# Fitting a minibinder to chorismate-pyruvate lyase

The starting design is a helical minibinder of 69 residues that lays its third helix across strands and loops of a Streptomyces chorismate-pyruvate lyase.

Target sequence: MPVRSLRAAAFGTEVFDITGGATLTERIADFASPLTRMLLSGDGLTTTALHALTGAAPRVRLLRADRIPAGRAGRPVPALLEIGEEQDVLARHSALTGPGGRWLSVNQVVARDDLLPGIRPLLADGRLPIGAALHAAGTGHRRTVLDVGRRRWPSGEPACYKTYLLWHGDRPLVLVNELFHPSLVSP

Starting binder: MEEALKLLDKAEKSGKLDEEFAEEMKKVLKKSDSMDAKEYVLVKLWIYQQFMGSKLTEEDMKKFRKALK

In silico complex, binder last:
């Protein structure tokens, strides 16, 4: 099997690139903090976990929302969502914040709107985290963790991330990347 | 603060940032020098670099991080 080069000399990181080589279990085990390992391994609602960690329900701060071709949302996005490169997706960047406006995470969401017609207004509104918005729309969604790893927080410190897929039945619906603030979640 | 404003001007003039984005970020920094304002600008620059077809390099981002510390 060829060794994957994950931008060995690159500046910036494509958010939805999936780390090759080691299994998820092996990559999660590489994190020293048990809290980090629990958070990265979970397939439940991150907002519930962050609520427990901080003592308050996280608030959503919308940073950017666009409708763009899937290929522009990230190179692996069309394959992961099982759509063509030119099919439009809803792309959303948001932060989850805690008490005092503390930054808890920065999140990227890429969603199809052709399988669940009500999702567009919920994502555009920006008042709900994606998991809560989908739950409110009356649909249960299986989650599959695709990747965990380390990236830099925008201010430069090491941070950890989780990438996962939300399903609508057997069809992929939403890609999510969550980058956790290193003061909250040890990388 | 002044260094960050200069970096935004330089990046816009060299075509690495569009004018509207650079002006928006400068307005945020001129309104407040709080840590929240600085972190907001860094997050927005990071999003721009990653997703807007940006010519911002990692060296550019290191300069912004230093200036917004």
């Amino acid at each position: 099997m060829p060794v994957r080069s994950l931008r060995a000399a690159a500046f910036g990181t494509e958010v939805f690139d999936i780390t090759g080589g080691a299994t998820l279990t092996e990559r999660i085990a590489d994190f020293a903090s048990p809290l980090t390992r629990m958070l990265l391994s979970g397939d439940g609602l991150t907002t519930t976990a962050l609520h427990a960690l901080t003592g308050a329900a996280p608030r959503v701060r919308l940073l950017r929302a666009d409708r763009i071709p899937a290929g522009r949302a990230g190179r692996p996005v069309p394959a992961l969502l099982e759509i063509g490169e030119e099919q439009d997706v809803l792309a959303r960047h948001s932060a989850l914040t805690g008490p005092g406006g503390r930054w808890l995470s920065v999140n990227q969401v890429v969603a199809r709107d052709d399988l669940l017609p009500g999702i567009r207004p919920l994502l555009a509104d920006g008042r709900l985290p994606i998991g809560a918005a989908l739950h409110a729309a009356g649909t249960g969604h299986r989650r599959t963790v695709l990747d965990v790893g380390r990236r830099r927080w925008p201010s430069g410190e090491p941070a950890c991330y989780k990438t996962y897929l939300l399903w609508h039945g057997d069809r992929p619906l939403v890609l999510v990347n969550e980058l956790f603030h290193p003061s909250l979640v040890s990388p | 603060m002044e260094e960050a404003l200069k970096l935004l001007d330089k990046a816009e003039k060299s075509g690495k940032l569009d004018e509207e984005f650079a002006e928006e970020m400068k307005k945020v920094l001129k309104k407040s020098d709080s840590m929240d304002a600085k972190e907001y600008v860094l997050v927005k620059l990071w999003i721009y670099q990653q997703f807007m077809g940006s010519k911002l390099t990692e060296e550019d981002m290191k300069k912004f991080r230093k200036a917004l510390k």

Early in helix 3, the binder's D36, E39, Y40 and V43 gather around target W103. Further along, binder W46 and I47 cover a largely nonpolar surface, while R65 reaches from helix 4 to target S155 and G156. All structures and binding outcomes here are computed predictions, not measurements.

Each round alters the current lead, the best design so far, and its swaps are kept only if the prediction improves.

## Around target W103

Binder E39 rests against target W103 and hydrogen-bonds to W153. Could you say whether E39R is likely to hurt the interaction?

Yes, it likely hurts a great deal. No reliable bound arrangement emerges, perhaps because arginine is longer, reverses the charge and cannot accept hydrogen bonds as glutamate does.

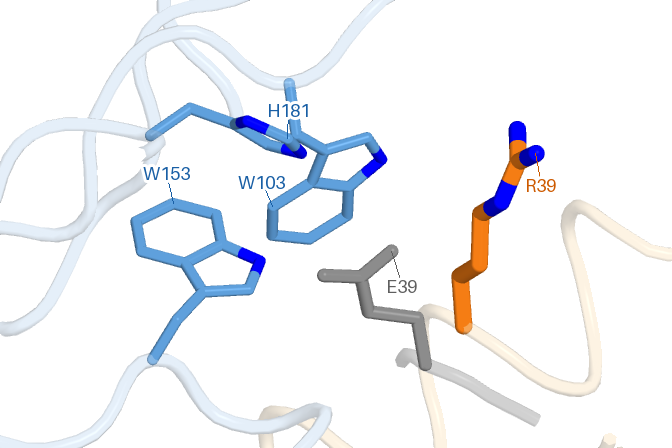
E39R beside target W103, W153 and H181, with the old side chain gray, the new one orange and target residues blue. The close-ups each come from a single predicted structure, whose polar contacts are dashed; the discussion ignores those that don't recur across predictions.

Binder V43 touches target W103, V106 and P154. How would you characterise the outcome of V43T?

Predicted binding improves, and T43 joins the current lead. Threonine meets the same residues, so the contacts do not explain the gain. It may help to keep valine's branched shape while adding a hydroxyl.

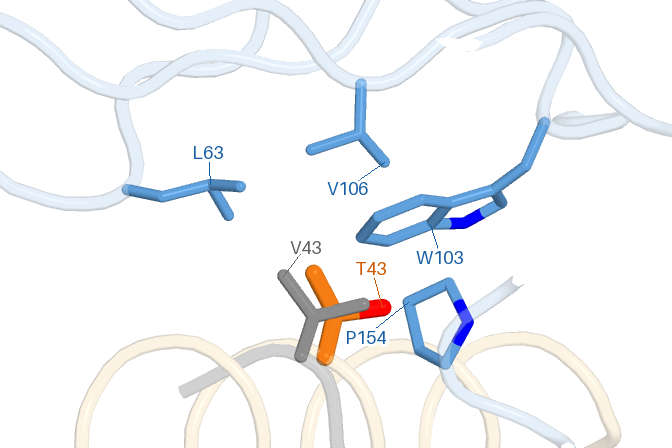
V43T among target L63, W103, V106 and P154.

## The flanks at target R152 and G12

Binder E58, in helix 4, forms a salt bridge with target R152. Does E58W impair binding?

Yes, modelled binding is impaired. Tryptophan only grazes R152, and its bulk probably offers little in exchange for the lost charge pairing.

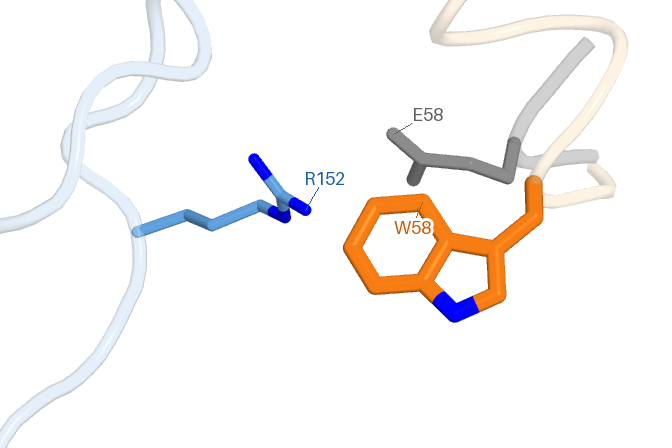
E58W next to target R152.

Binder Q50 lies against target G12, and its backbone hydrogen-bonds to those of G12 and T13. In which direction does Q50K push binding?

Sharply downward, by prediction, leaving no dependable placement. Lysine could make the same backbone bonds, so its charge or length is the likelier problem.

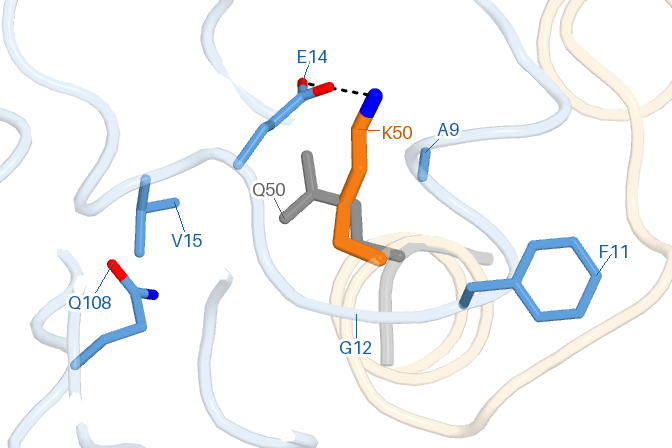
Q50K near target F11, G12, E14 and Q108.

Binder I47 contacts target L63 and H93, binder Q50 holds the target's G12 loop, and binder F51 leans on target R64. Does combining I47L, Q50S and F51N leave binding unchanged?

No, predicted binding goes down, and the binder shifts. L47 adds target F11 and N51 hydrogen-bonds to target R64, but S50 only brushes the loop. Elsewhere, contacts form with target H181, F11 and A9, while some with P154 and L179 disappear. The gains apparently fail to cover the losses, though no single swap can be blamed.

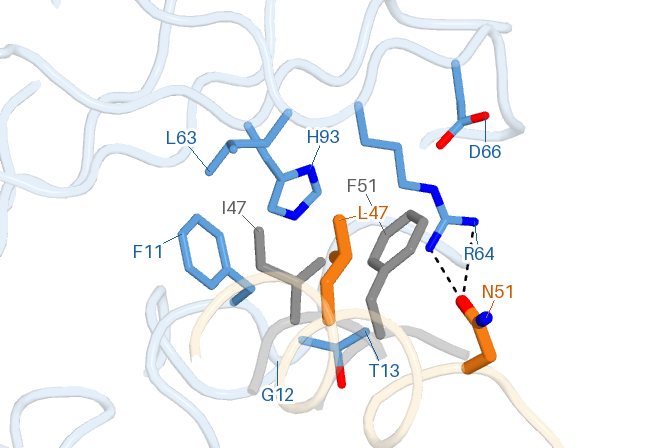
F51N and I47L with target F11, L63, R64 and H93.

## Target P154 and the wider binding face

Binder T43 touches target W103, V106 and P154, binder M52 has no lasting partner, and binder E58 pairs with target R152. Would you expect T43V, M52L and E58A together to hurt the interaction?

Yes, the predicted damage is severe, and no convincing complex forms. Undoing the threonine gain while removing a salt bridge may compound the cost, with leucine's share unknown.

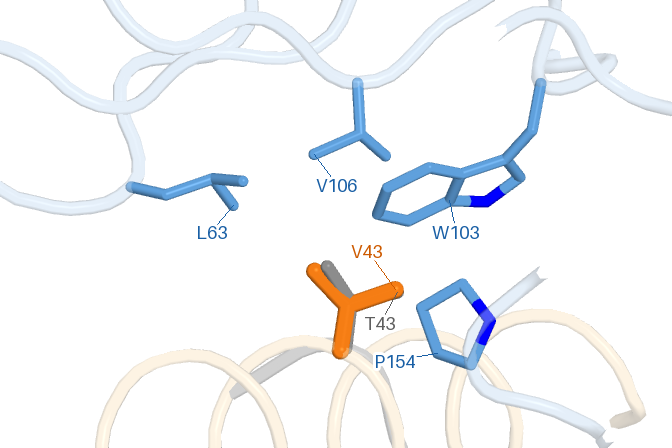
T43V amid target L63, W103, V106 and P154.

Binder R65 lies along target S155 and G156 and hydrogen-bonds to the backbone of P154, close to the similarly charged R152. How would you describe binding after R65K?

It is predicted to be greatly impaired, with the binder's position uncertain. Lysine keeps the charge, which suggests that arginine's reach and flat, hydrogen-bonding tip are what suit this loop.

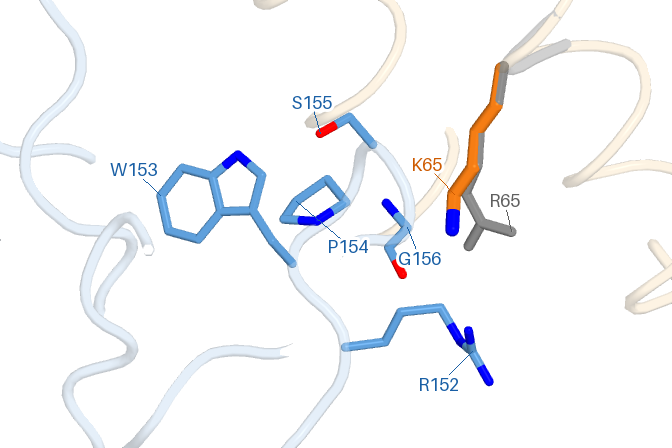
R65K, overlaid on the earlier pose, by target R152, P154, S155 and G156.

Binder E39 engages target W103 and W153, binder L42 touches target S155, and binder W46 covers target V106, P154 and L179. Do E39N, L42D and W46V together impair binding?

Yes, heavily, according to the prediction, which finds no secure fit. Valine probably leaves the nonpolar patch underfilled and aspartate puts charge where leucine sat, but neither effect can be separated from that of E39N.

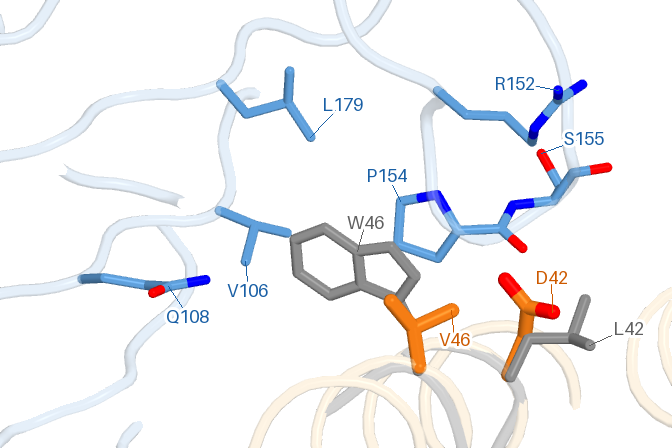
W46V and L42D, laid onto the earlier pose, with target V106, P154, S155 and L179.

Binder M52, in the loop after helix 3, has no persistent target contact in the current lead. Which way does M52G push binding?

Predicted binding falls steeply, and the binder has no clear placement. Contacts do not account for this. Glycine may make the loop too flexible.

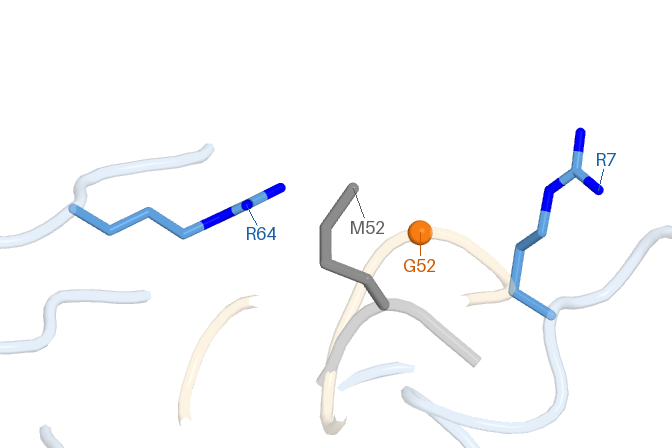
M52G near target R7 and R64.

Binder E39 meets target W103 and W153, binder Y40 rests on target R61, L63 and W103, and binder R65 holds the target's P154 loop. Is binding unchanged by E39P, Y40F and R65Y?

No, it drops a long way in the model, without a trustworthy complex. Proline can disrupt a helix, phenylalanine lacks tyrosine's hydroxyl, and tyrosine lacks arginine's tip. Any of these could contribute.

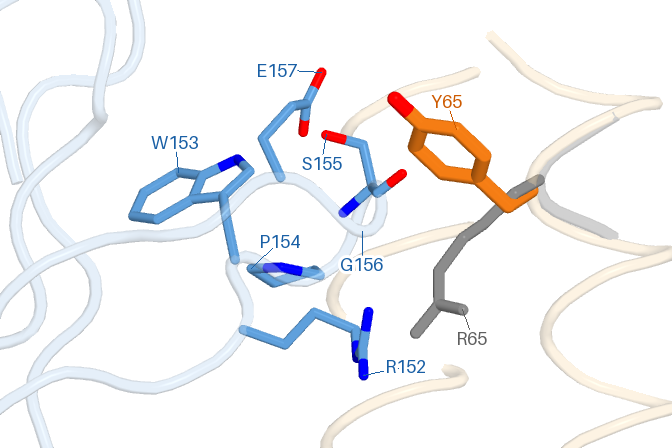
R65Y, superimposed on the earlier pose, along target R152 to E157.

Binder W46 spans target V106, P154 and L179, binder M52 lacks a regular partner, and binder R65 contacts target P154 to G156. Can you tell whether W46R, M52E and R65D are likely to hurt the interaction?

Yes, they are expected to hurt it badly, and no bound position is credible. Plausible causes include a charge on the nonpolar patch and an aspartate too short to replace R65.

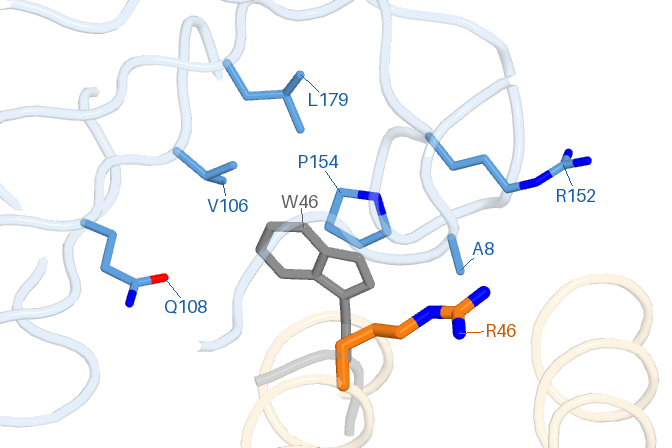
W46R facing target V106, R152, P154 and L179.

## The two ends of helix 3 and the adjoining loop

Binder D36 makes a salt bridge with target R61 and a hydrogen bond to W103. What is the binding outcome of D36S?

Computed binding is much weaker, and the binder cannot be placed with confidence. Short, neutral serine cannot form the salt bridge, which probably anchors this end of the helix.

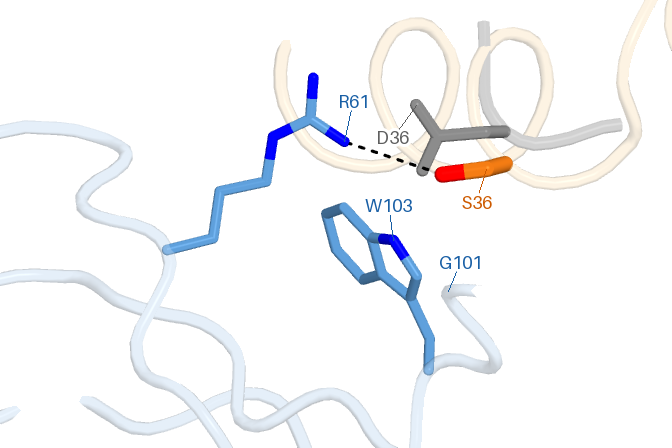
D36S beside target R61, G101 and W103.

Binder M52, G53 and K62 have no steady hold on the target. Do M52V, G53D and K62E together impair binding?

No, they improve predicted binding, and all enter the current lead. V52 makes a backbone hydrogen bond with target R72 and nestles against R72, G74 and R75, while D53 forms a salt bridge with R72. E62 just skims target R152, and binder Y40 loses target W103. The newly engaged loop may explain the gain, although no swap is tested alone.

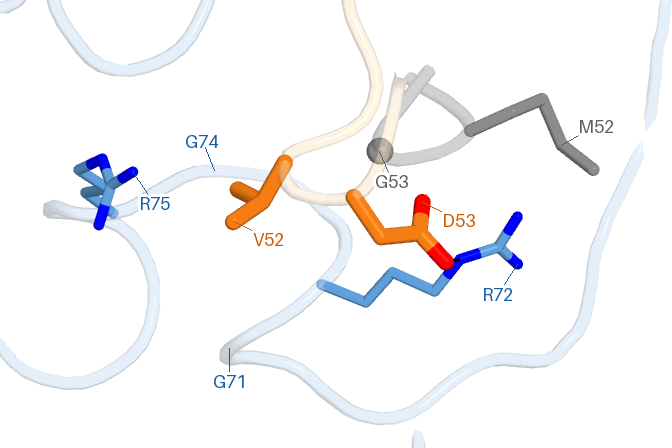
M52V and G53D by target R72, G74 and R75, with the old binder laid onto the new pose.

Binder Q49 sits against target T13. In which direction does Q49L move binding?

Upward in the prediction, so the current lead takes on L49. Leucine itself makes no lasting target contact. However, binder Y40 regains target W103, and binder Q50 gains hydrogen bonds to target H93 and the G12 backbone. Binder F51 and V52 let go of target I68 and R72, respectively. The benefit seems indirect, perhaps because leucine favors a helix and helps seat its neighbours.

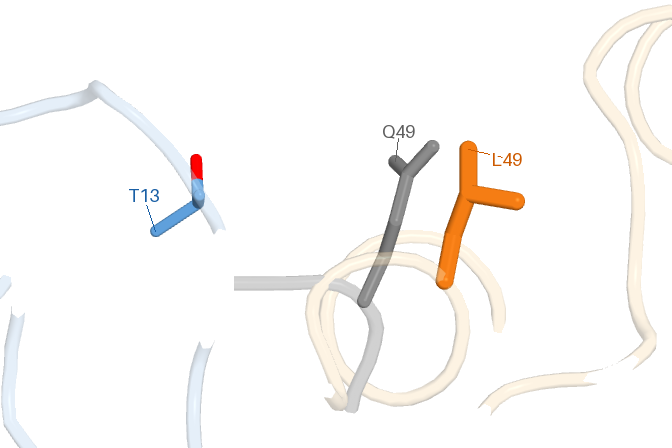
Q49L next to target T13.

Binder D36 bonds to target R61 and W103, binder E39 touches W103 and bonds to target W153 and H181, and binder K44 bonds to the backbone of target L63. Do D36A, E39D and K44M leave binding as it is?

No, predicted binding falls greatly. A36 hardly reaches target W103, D39 touches it but loses its hydrogen bonds, and binder Q50 releases target H93. M44 meets target V3, L6 and L63, and binder F21 picks up L6. The added nonpolar contact appears a poor substitute for the polar links.

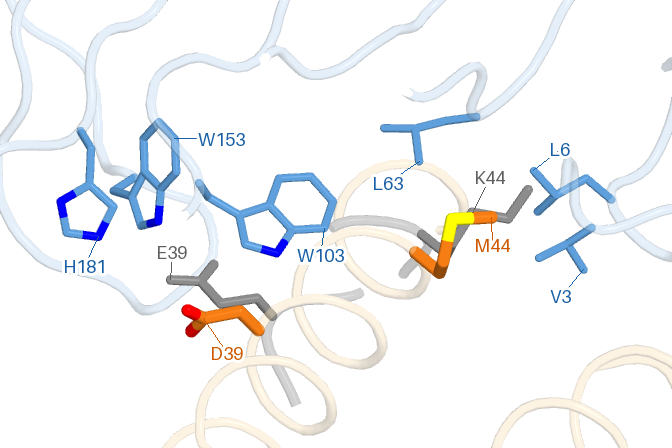
E39D and K44M with target V3, L6, L63, W103, W153 and H181.

Binder E2 has no stable target contact, binder Q50 engages target G12, T13 and H93, and binder D53 now pairs with target R7. Might E2K, Q50N and D53G hurt the interaction?

Yes, they are predicted to hurt it. None of the new residues keeps hold of the target, the binder shifts, and its F51 and V52 lose target F11 and A10. A shorter amide and a missing salt bridge may jointly loosen this end.

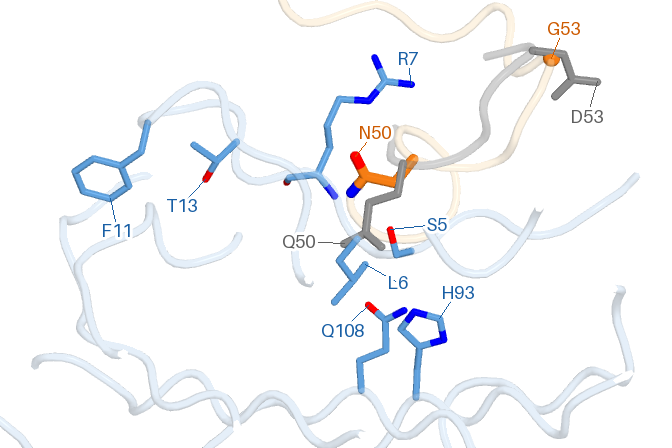
Q50N and D53G near target R7, F11, T13 and H93.

Binder D36 links to target R61 and W103, binder L42 rests on target S155, and binder T43 fits against target W103 and P154. How would you characterise binding with D36L, L42M and T43N?

It is severely impaired in the model, with no reliable arrangement. Losing the aspartate could be enough, as D36S suggests, though the other swaps may add to the cost.

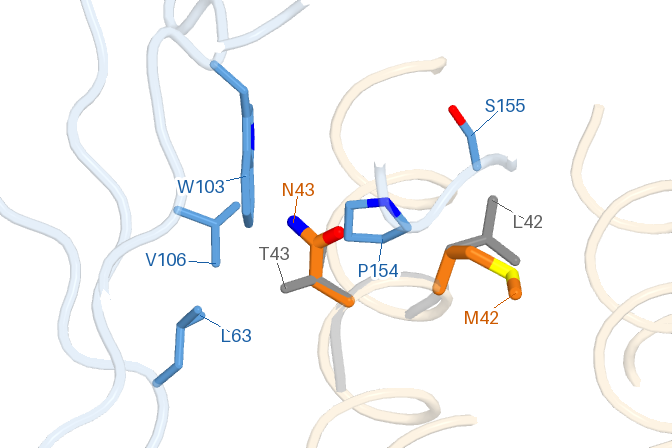
T43N and L42M, overlaid on the earlier pose, with target W103, P154 and S155.

## The interface as a whole

The best design carries V43T, Q49L, M52V, G53D and K62E. It is predicted to bind far better than the start, with a confidently modelled interface.

Final binder: MEEALKLLDKAEKSGKLDEEFAEEMKKVLKKSDSMDAKEYVLTKLWIYLQFVDSKLTEEDMEKFRKALK

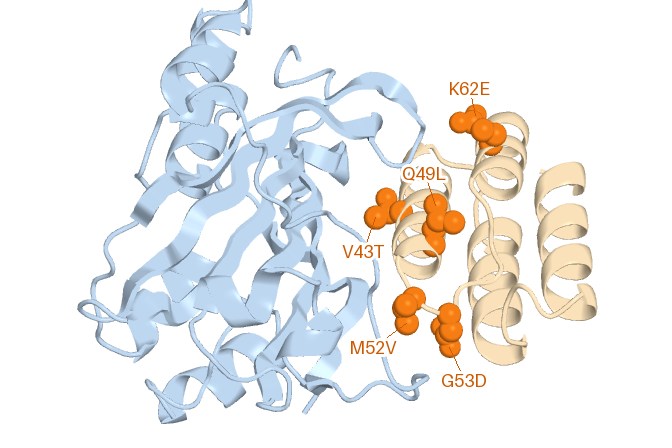
The final complex, with the target pale blue, the binder pale orange and side chains that differ from the start as orange spheres.

The predictions favor acids early in helix 3: binder D36 for target R61 and W103, and binder E39 for target W153 and H181. In the middle they favor a small, branched threonine at 43, with binder Y40, L42, W46 and I47 supplying aromatic and nonpolar surface. Those surrounding residues change only in combined swaps, so their individual importance is less certain.

Further along, the favored binder has leucine at 49 and a glutamine at 50 that reaches target G12 and H93. Its V52 lies against target A10, and its acidic D53 and E62 pair with target R7 and R152, although these arrive as a group. Arginine at binder position 65 suits the target's P154 loop.

The predictions argue against positive charge at binder positions 39 and 50, losing the acid at 36 or 58, glycine at 52, and even the conservative swap to lysine at 65.